# Reading a Helical Interface on the D-Alanyl Carrier Protein

## The two chains

The target was the D-alanyl carrier protein from *Bacillus licheniformis*, and the binder was a minibinder of 85 residues.

Target sequence: MDFNQEVLSVLAEVCQDDIVKENPDIDIFEEGILDSFGTVELLLAFESHFNITVPITEFDRDAWNTPNQIIKQLNELR

Starting binder sequence: PLIPFDFNNINPDSVKRVLDEYIEKIEEAAGDYGLVLLIVRELREIIKRILDEAKKKNPELAEEIKRAISEGRGKLSEIVDRILQ

Computed backbone of the complex, before any changes:
């Protein structure tokens, strides 16, 4: 399984919306797809699925606001 | 688990009650990011299990539970946003 595809699957599961797979440039915060609780869930899911720890203080909604940007950020951290 | 839940008594009221208890724990943990994250992790696990058990019993129950969770989730998001801001 391609890592980028795994990230999209995790994101779709946390967001409960497959739009993140169909439009990976959608702004998940501006469109209301992910809220603050969902953000915490997402970071916990990244840790459990990929063993990547993203401190909540390093999470930047401007730099992590689309599925493609999230993929880019996670690839830089792995 | 931080808060016990009776998986033999799954209904919208019991789900809303356990969500309110987790909200209270998160509010008590304000200022301790590690504790907040631990509580959120436990809540995520119990939500998944509640939905799985509801689906096993019947799909109509599962839909009622999804709605109850959705209602509590908005409140949770507001509290988490305040704590992490």
């Amino acid at each position: 399984m391609d890592f980028n595809q795994e990230v999209l699957s995790v994101l779709a599961e946390v967001c409960q919306d497959d739009i993140v797979k169909e439009n990976p440039d959608i702004d998940i915060f501006e469109e209301g797809i992910l809220d603050s609780f969902g953000t915490v869930e997402l970071l916990l899911a990244f840790e459990s699925h990929f063993n990547i720890t993203v401190p909540i203080t390093e999470f930047d909604r401007d730099a992590w606001n689309t599925p493609n940007q999230i993929i880019k950020q996670l690839n830089e951290l792995r | 688990p931080l808060i016990p839940f009776d998986f033999n008594n799954i209904n919208p009221d019991s789900v809303k009650r356990v969500l309110d208890e987790y909200i209270e724990k998160i509010e008590e943990a304000a200022g301790d990011y590690g504790l907040v994250l631990l509580i959120v992790r436990e809540l995520r696990e119990i939500i998944k299990r509640i939905l799985d058990e509801a689906k096993k019993k019947n799909p109509e129950l599962a839909e009622e539970i999804k709605r109850a969770i959705s209602e509590g989730r908005g409140k949770l998001s507001e509290i988490v946003d305040r704590i992490l801001q």

Every pose, contact and binding effect described here was computed; none was measured in the laboratory.

## The site on the target

The site combined two kinds of surface. Target residues F37, V40, L43, L44, V54 and I56 offered greasy side chains, while D35, E41 and E47 supplied negative charge. S36, the serine that carries the protein's phosphopantetheine arm, lay beside F37. Most of these residues belonged to helices, with D35 and the stretch from T53 to P55 in loops.

The binder residues discussed below came mostly from its helices 2 and 3. For the starting binder, the modelling gave no pose that could be trusted, so its contacts could not be read. Each round made one or more substitutions in the running best, which was replaced only when a variant outperformed it.

## Helices 2 and 3 of the binder

The first round combined L37M/L43K on helix 2 with D81K on helix 3. The triple variant underperformed the starting binder in silico, so the start remained the running best. Neither design had a dependable pose, so the loss could not be traced to any contact. The set swapped one greasy side chain for another, put a positive charge in place of leucine, and reversed the charge at position 81, and nothing separated those effects.

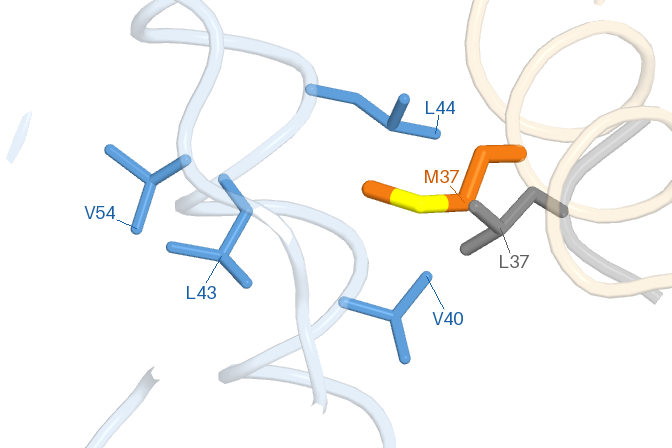
Close-up of L37M with target residues V40, L43, L44 and V54; the old side chain is gray, the new one orange and the target's residues blue. Throughout, dashed lines are the polar contacts of just the one model drawn; the text counts only contacts that most of the models share.

Next came V40I on helix 2 with V80F/L84I on helix 3. Predicted affinity decreased, and the start was kept. All three substitutions exchanged one hydrophobic side chain for another, changing size and shape but not polarity. With no reliable pose before or after, the contacts offered no explanation.

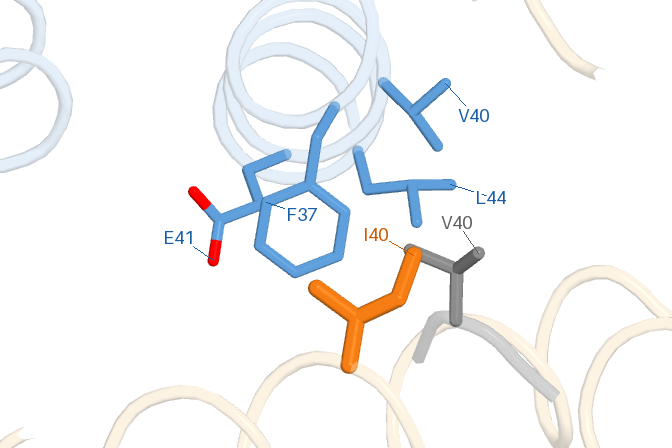
Close-up of V40I with target residues F37, V40, E41 and L44.

The third round tested Y33F/R41Q on helix 2 and L76W on helix 3. This set also underperformed in silico, leaving the start in place. Y33F removed a hydroxyl, R41Q removed a positive charge, and L76W introduced a large aromatic ring. Because the poses remained uncertain, none of the three could be singled out.

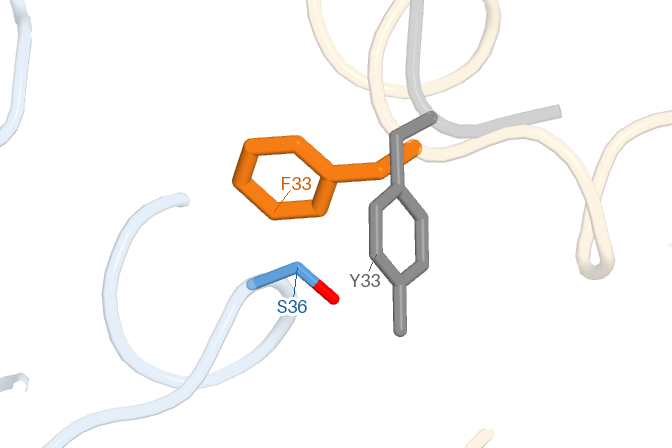
Close-up of Y33F, with the old binder laid onto the new pose and target residue S36 drawn.

Round four was R44L on helix 2 with L76M/W84 on helix 3, the last being L84W. Together they outperformed the start in silico and became the running best. The interface could now be read: binder L44 lay against target F37 and E41, M76 met F37, and W84 covered V40 and I56. A likely reason is that the set placed more hydrophobic surface on a greasy patch, although the share owed to each substitution was not resolved.

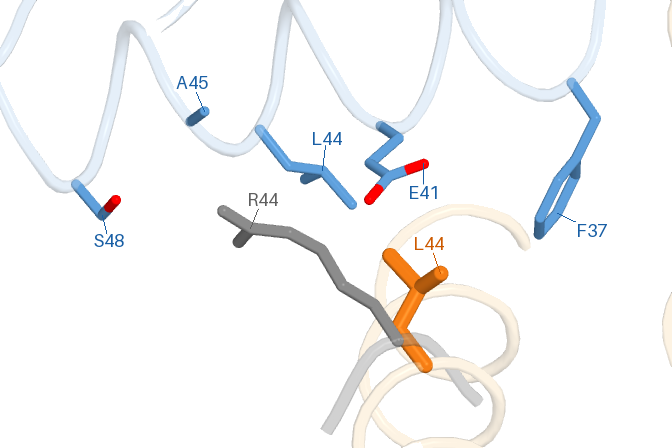
Close-up of R44L with target residues F37, E41, L44, A45 and S48.

## The surface around F37, E41 and E47

With a readable pose in hand, V80K was tried alone on helix 3. Predicted affinity decreased sharply, and the running best stood. V80 had been nestled against target S36, F37 and V40; with lysine there, the pose was no longer dependable. Lysine's charge probably suited this mostly hydrophobic pocket poorly.

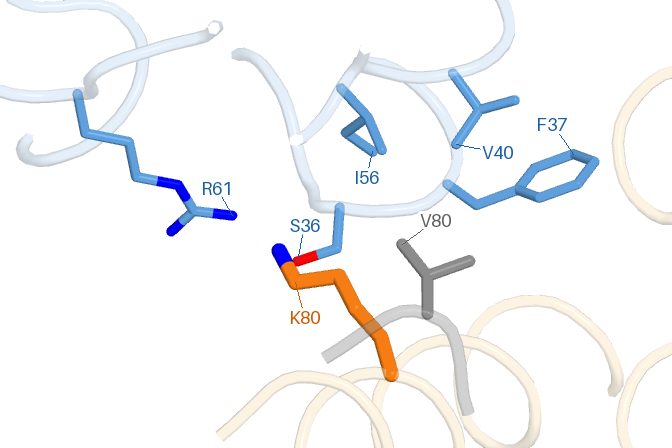
Close-up of V80K, with the variant laid onto the earlier design's pose and target residues S36, F37, V40, I56 and R61 drawn.

R41M, on helix 2, was the next single substitution. It underperformed by a wide margin in silico and was not carried forward. R41 had only grazed target L44 and E47, yet the methionine variant lost its confident pose. Arginine's positive charge may have been useful near the acidic E47, and methionine cannot supply it.

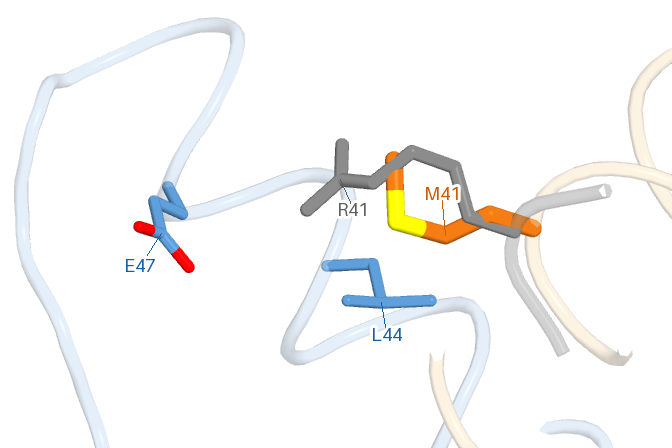
Close-up of R41M with target residues L44 and E47.

The following round joined L37R/L44V on helix 2 with R73K on helix 3. The combination underperformed the running best, which was retained. R37 exchanged a contact with target L44 for a salt bridge to E47. V44 kept its contact with E41 but lost F37, while K73 kept F37 and the salt bridge to E41 but lost the one to D35. Gains and losses were mixed, so the result did not condemn any one of the three.

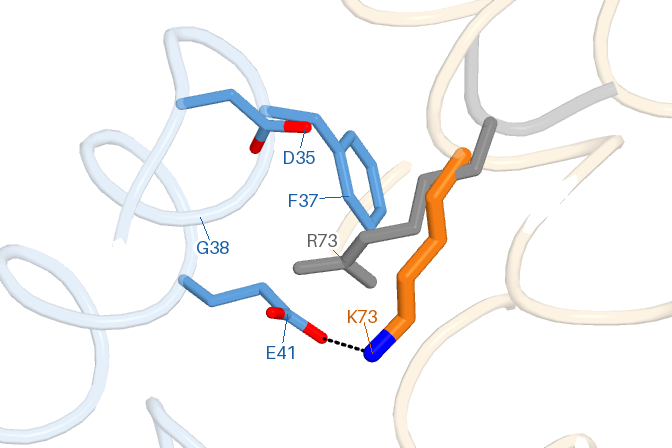
Close-up of R73K with target residues D35, F37, G38 and E41.

R73L then tested position 73 alone. Predicted affinity fell steeply, and R73 was kept. In the running best, this arginine formed salt bridges with target D35 and E41 while its side chain also rested on F37. Leucine could offer hydrophobic contact but no positive charge for the two acids, which probably accounts for much of the loss. No trustworthy pose remained.

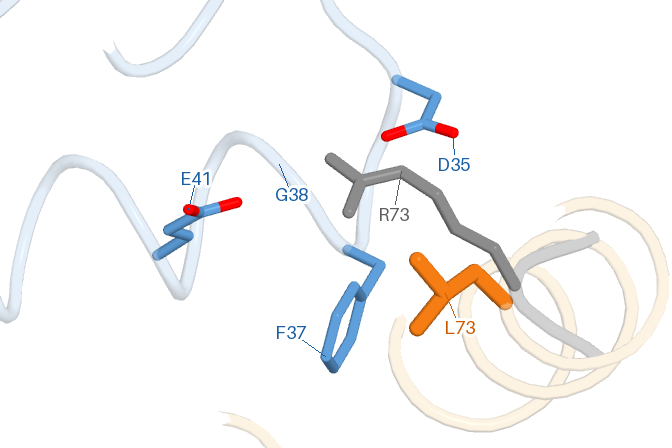
Close-up of R73L, with the variant laid onto the earlier design's pose and target residues D35, F37, G38 and E41 drawn.

## The C-terminal end of helix 3

The next set, D81S/W84Q/Q85W, moved the tryptophan one position along the chain. It performed on a par with the running best in silico, so the latter was left unchanged. W85 took over the contacts with target V40 and I56 that W84 had made, while Q84 made no lasting contact. S81 only brushed S36, where D81 had formed a hydrogen bond. The level result is consistent with an aromatic side chain being able to reach the V40 and I56 surface from either position.

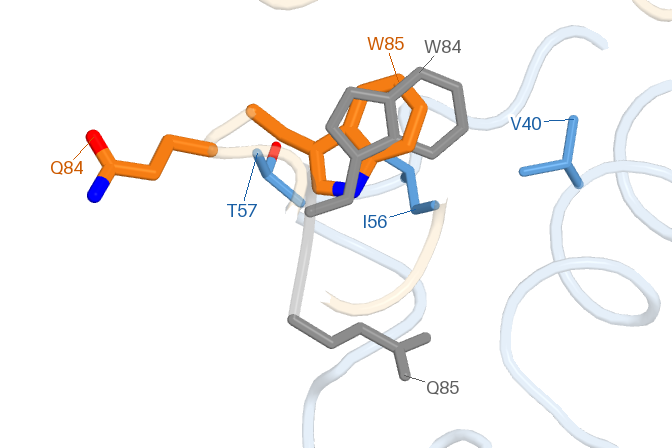
Close-up of W84Q and Q85W, with the old binder laid onto the new pose and target residues V40, I56 and T57 drawn.

Y33H/R73E/W84F touched three separate parts of the interface. The trio greatly underperformed in silico and was set aside. Before the change, Y33 met target P55 and hydrogen-bonded to the backbone of I56, R73 bridged D35 and E41, and W84 covered V40 and I56. Afterwards, no pose was reliable. Glutamate at position 73 would put negative charge opposite two acids, a plausible handicap, but the separate contributions remained unknown.

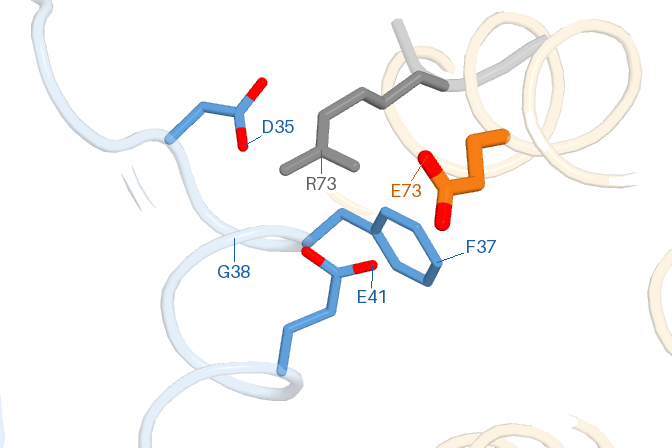
Close-up of R73E with target residues D35, F37, G38 and E41.

## Position 37 and its neighbors

L37R/E42D on helix 2 were then combined with V80L on helix 3. The set outperformed in silico and became the new running best. R37 touched target L44, formed a salt bridge with E47 and hydrogen-bonded to the backbone of V54. L80 kept S36 and F37 but gave up V40, while residue 42 made no lasting contact in either form. Y33 also gained T57, and W84 gained S36. The added charge pairing at R37 offers a reasonable partial explanation, but the three substitutions were not separated.

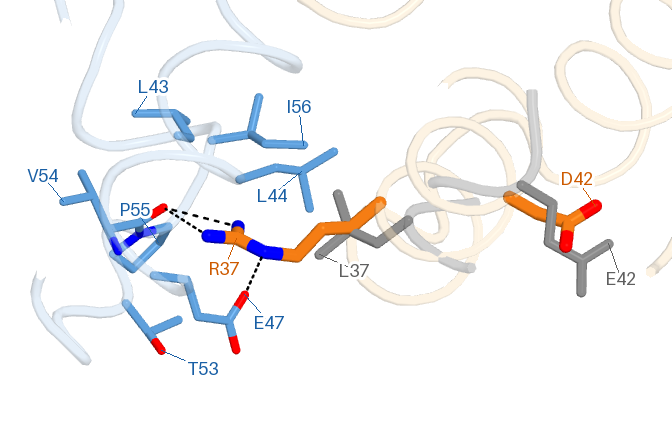
Close-up of L37R and E42D with target residues L43, L44, E47, T53, V54, P55 and I56.

## Positions 84 and 80

W84F came next, this time by itself. It held level with the running best, and tryptophan was retained. W84 had spread over target S36, T39, V40 and I56; phenylalanine touched only I56. Y33 also lost T57, and R37 lost its hydrogen bond to the V54 backbone. Phenylalanine preserved an aromatic, hydrophobic side chain, which may be why the position tolerated it, though the contact list alone would have suggested a cost.

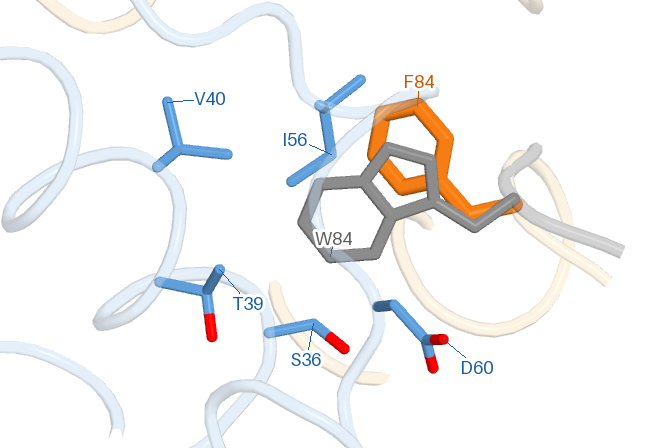
Close-up of W84F with target residues S36, T39, V40, I56 and D60.

At the neighboring contact position, L80H was tested. Predicted affinity dropped heavily, so L80 stayed. Leucine had rested on target S36 and F37, and the histidine variant had no dependable pose. As with lysine at this position, a more polar side chain probably fitted the hydrophobic contact with F37 less well.

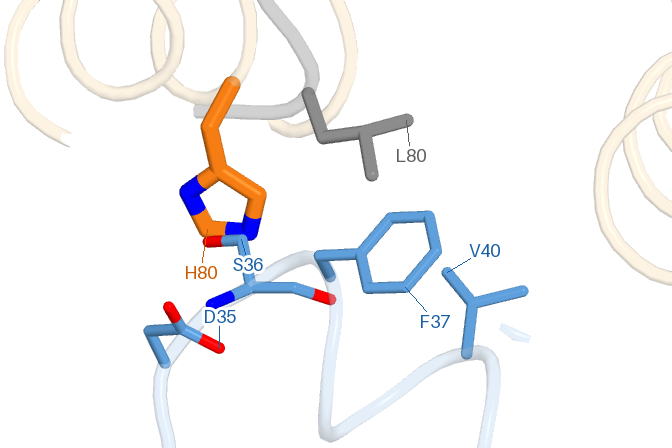
Close-up of L80H, with the variant laid onto the earlier design's pose and target residues D35, S36, F37 and V40 drawn.

## The charged positions facing E41

R73K now returned as a single substitution. It outperformed by a wide margin in silico and became the running best. K73 kept its contact with target F37 and its salt bridge to E41, but the bridge to D35 disappeared. Retaining the positive charge fits the pattern at this position, yet the contacts do not explain why lysine should surpass arginine. The earlier combination containing R73K had a different background, so the two results need not conflict.

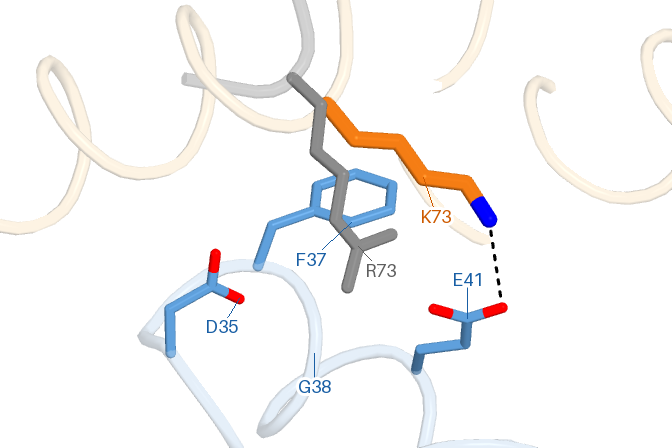
Close-up of R73K with target residues D35, F37, G38 and E41.

I47R placed another positive charge on helix 2. The variant fell far behind in silico and was not adopted. I47 had made no lasting contact with the target, whereas R47 formed a salt bridge with E41. Judged by contacts alone, this should have been a gain, so the interface does not explain the result. A new salt bridge is not, by itself, evidence of a better design.

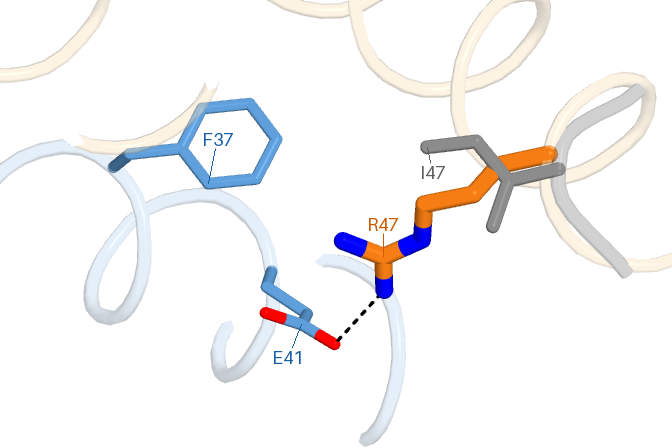
Close-up of I47R with target residues F37 and E41.

K73L/M76R/D81K rearranged the chemistry of helix 3. Predicted affinity decreased severely, and the running best survived unchanged. K73 had paired with target E41 and touched F37, M76 had also met F37, and D81 had hydrogen-bonded to S36. The variant had no reliable pose. It removed a charge near E41 and added one where methionine had met a phenylalanine; both may have hurt, but their effects cannot be divided.

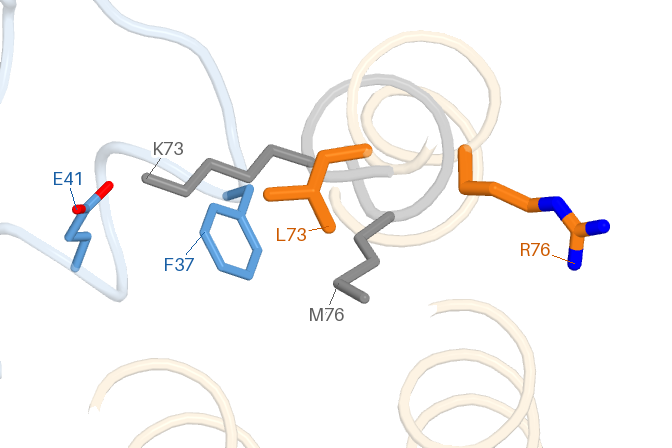
Close-up of K73L and M76R, with the variant laid onto the earlier design's pose and target residues F37 and E41 drawn.

## The I56 and T57 edge, and M76

Y33P changed the residue near the start of helix 2. It matched the running best in silico, and Y33 was kept. Both tyrosine and proline touched target I56 and T57, which may explain the similar result. Elsewhere, L80 lost F37 and W84 lost S36, without a clear predicted penalty.

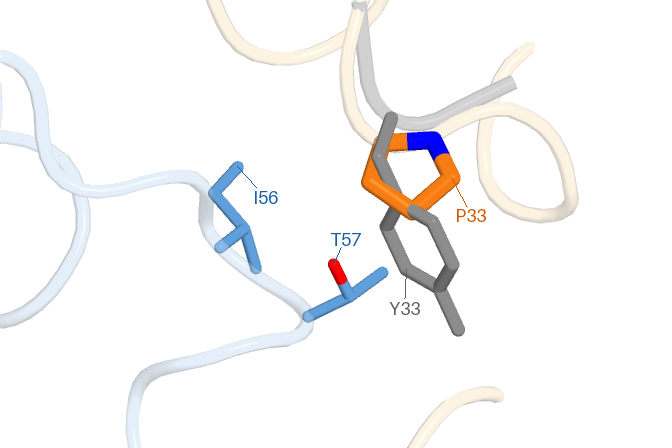
Close-up of Y33P with target residues I56 and T57.

G31D/V36I/M76I followed, spanning a loop and both helices. Predicted affinity was essentially unchanged, so the set was not carried forward. D31 made no lasting contact, I36 lightly touched target I56, and I76 kept methionine's contact with F37. That shared hydrophobic contact may have helped, although K73 lost its salt bridge to E41 and L80 lost F37.

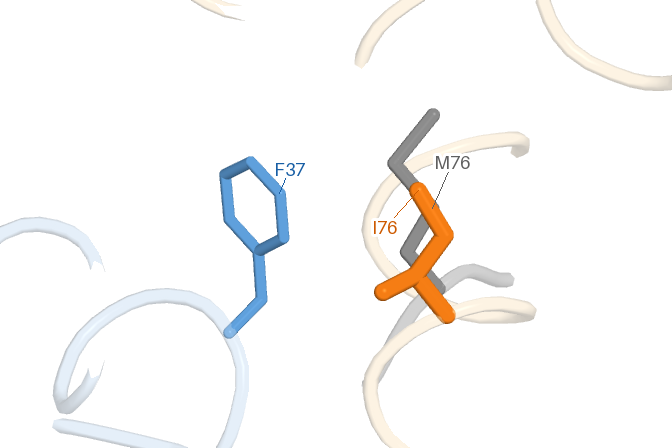
Close-up of M76I with target residue F37.

## Position 44 on helix 2

L44K replaced a binder leucine that had rested against target F37 and E41. It underperformed by a large margin in silico, and L44 was retained. Lysine still touched E41 and reached target L44, but it lost F37, and no salt bridge to E41 appeared. Exchanging a hydrophobic side chain for a charged one probably weakened the fit to the greasy surface.

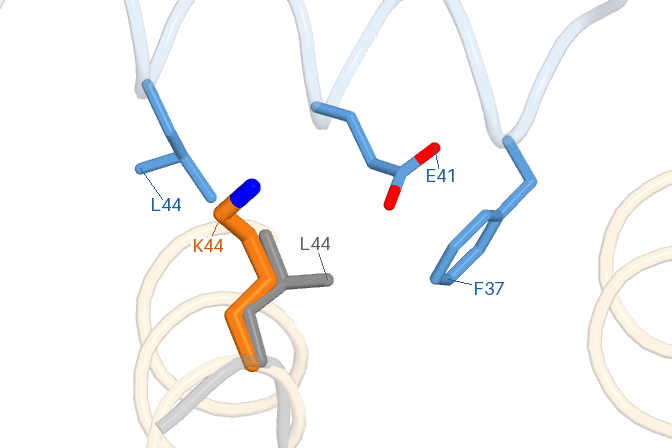
Close-up of L44K with target residues F37, E41 and L44.

## The complete interface

The overall best was the design that entered this last comparison: the starting binder with L37R/E42D/R44L/R73K/L76M/V80L/L84W. It far outperformed the start in silico, and its predicted interface was confident.

Final binder sequence: PLIPFDFNNINPDSVKRVLDEYIEKIEEAAGDYGLVRLIVRDLLEIIKRILDEAKKKNPELAEEIKRAISEGKGKMSEILDRIWQ

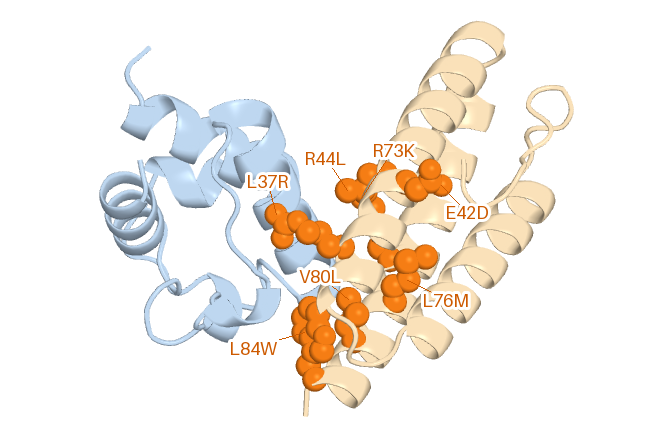
The whole final complex, with the target pale blue, the binder pale orange and the side chains that differ from the start shown as orange spheres.

## What this target wants from a binder

The predictions favor a hydrophobic center around target F37. Binder V40, L43, L44, M76 and L80 all touched it in the final model. Leucine is the favored choice at 44, since lysine there was strongly disfavored. Position 80 calls for a hydrophobic side chain: lysine and histidine each fared much worse, while leucine arrived in a successful combination. Position 76 appears to accept methionine or isoleucine; arginine was tried only within a losing set.

Around that center, the predictions favor positive charge facing the target's acids. Lysine is preferred at 73, where it pairs with E41, and leucine there was costly. Arginine is favored at 41, where it pairs with E47 in the final model. R37 also reaches E47, but its benefit was never isolated, and it appeared in both a winning and a losing combination.

At the outer edge, W84 covers S36, V40 and I56, though phenylalanine performed similarly. Y33 meets I56 and T57, where proline was also tolerated. D81 hydrogen-bonds to S36 and S77 to D35, but neither position was tested alone.

The main things to avoid are polar or charged side chains against F37 and the loss of positive charge opposite E41 and E47. Extra charge is not automatically helpful, as I47R showed. Contacts are a guide to these predictions, not a full account of them.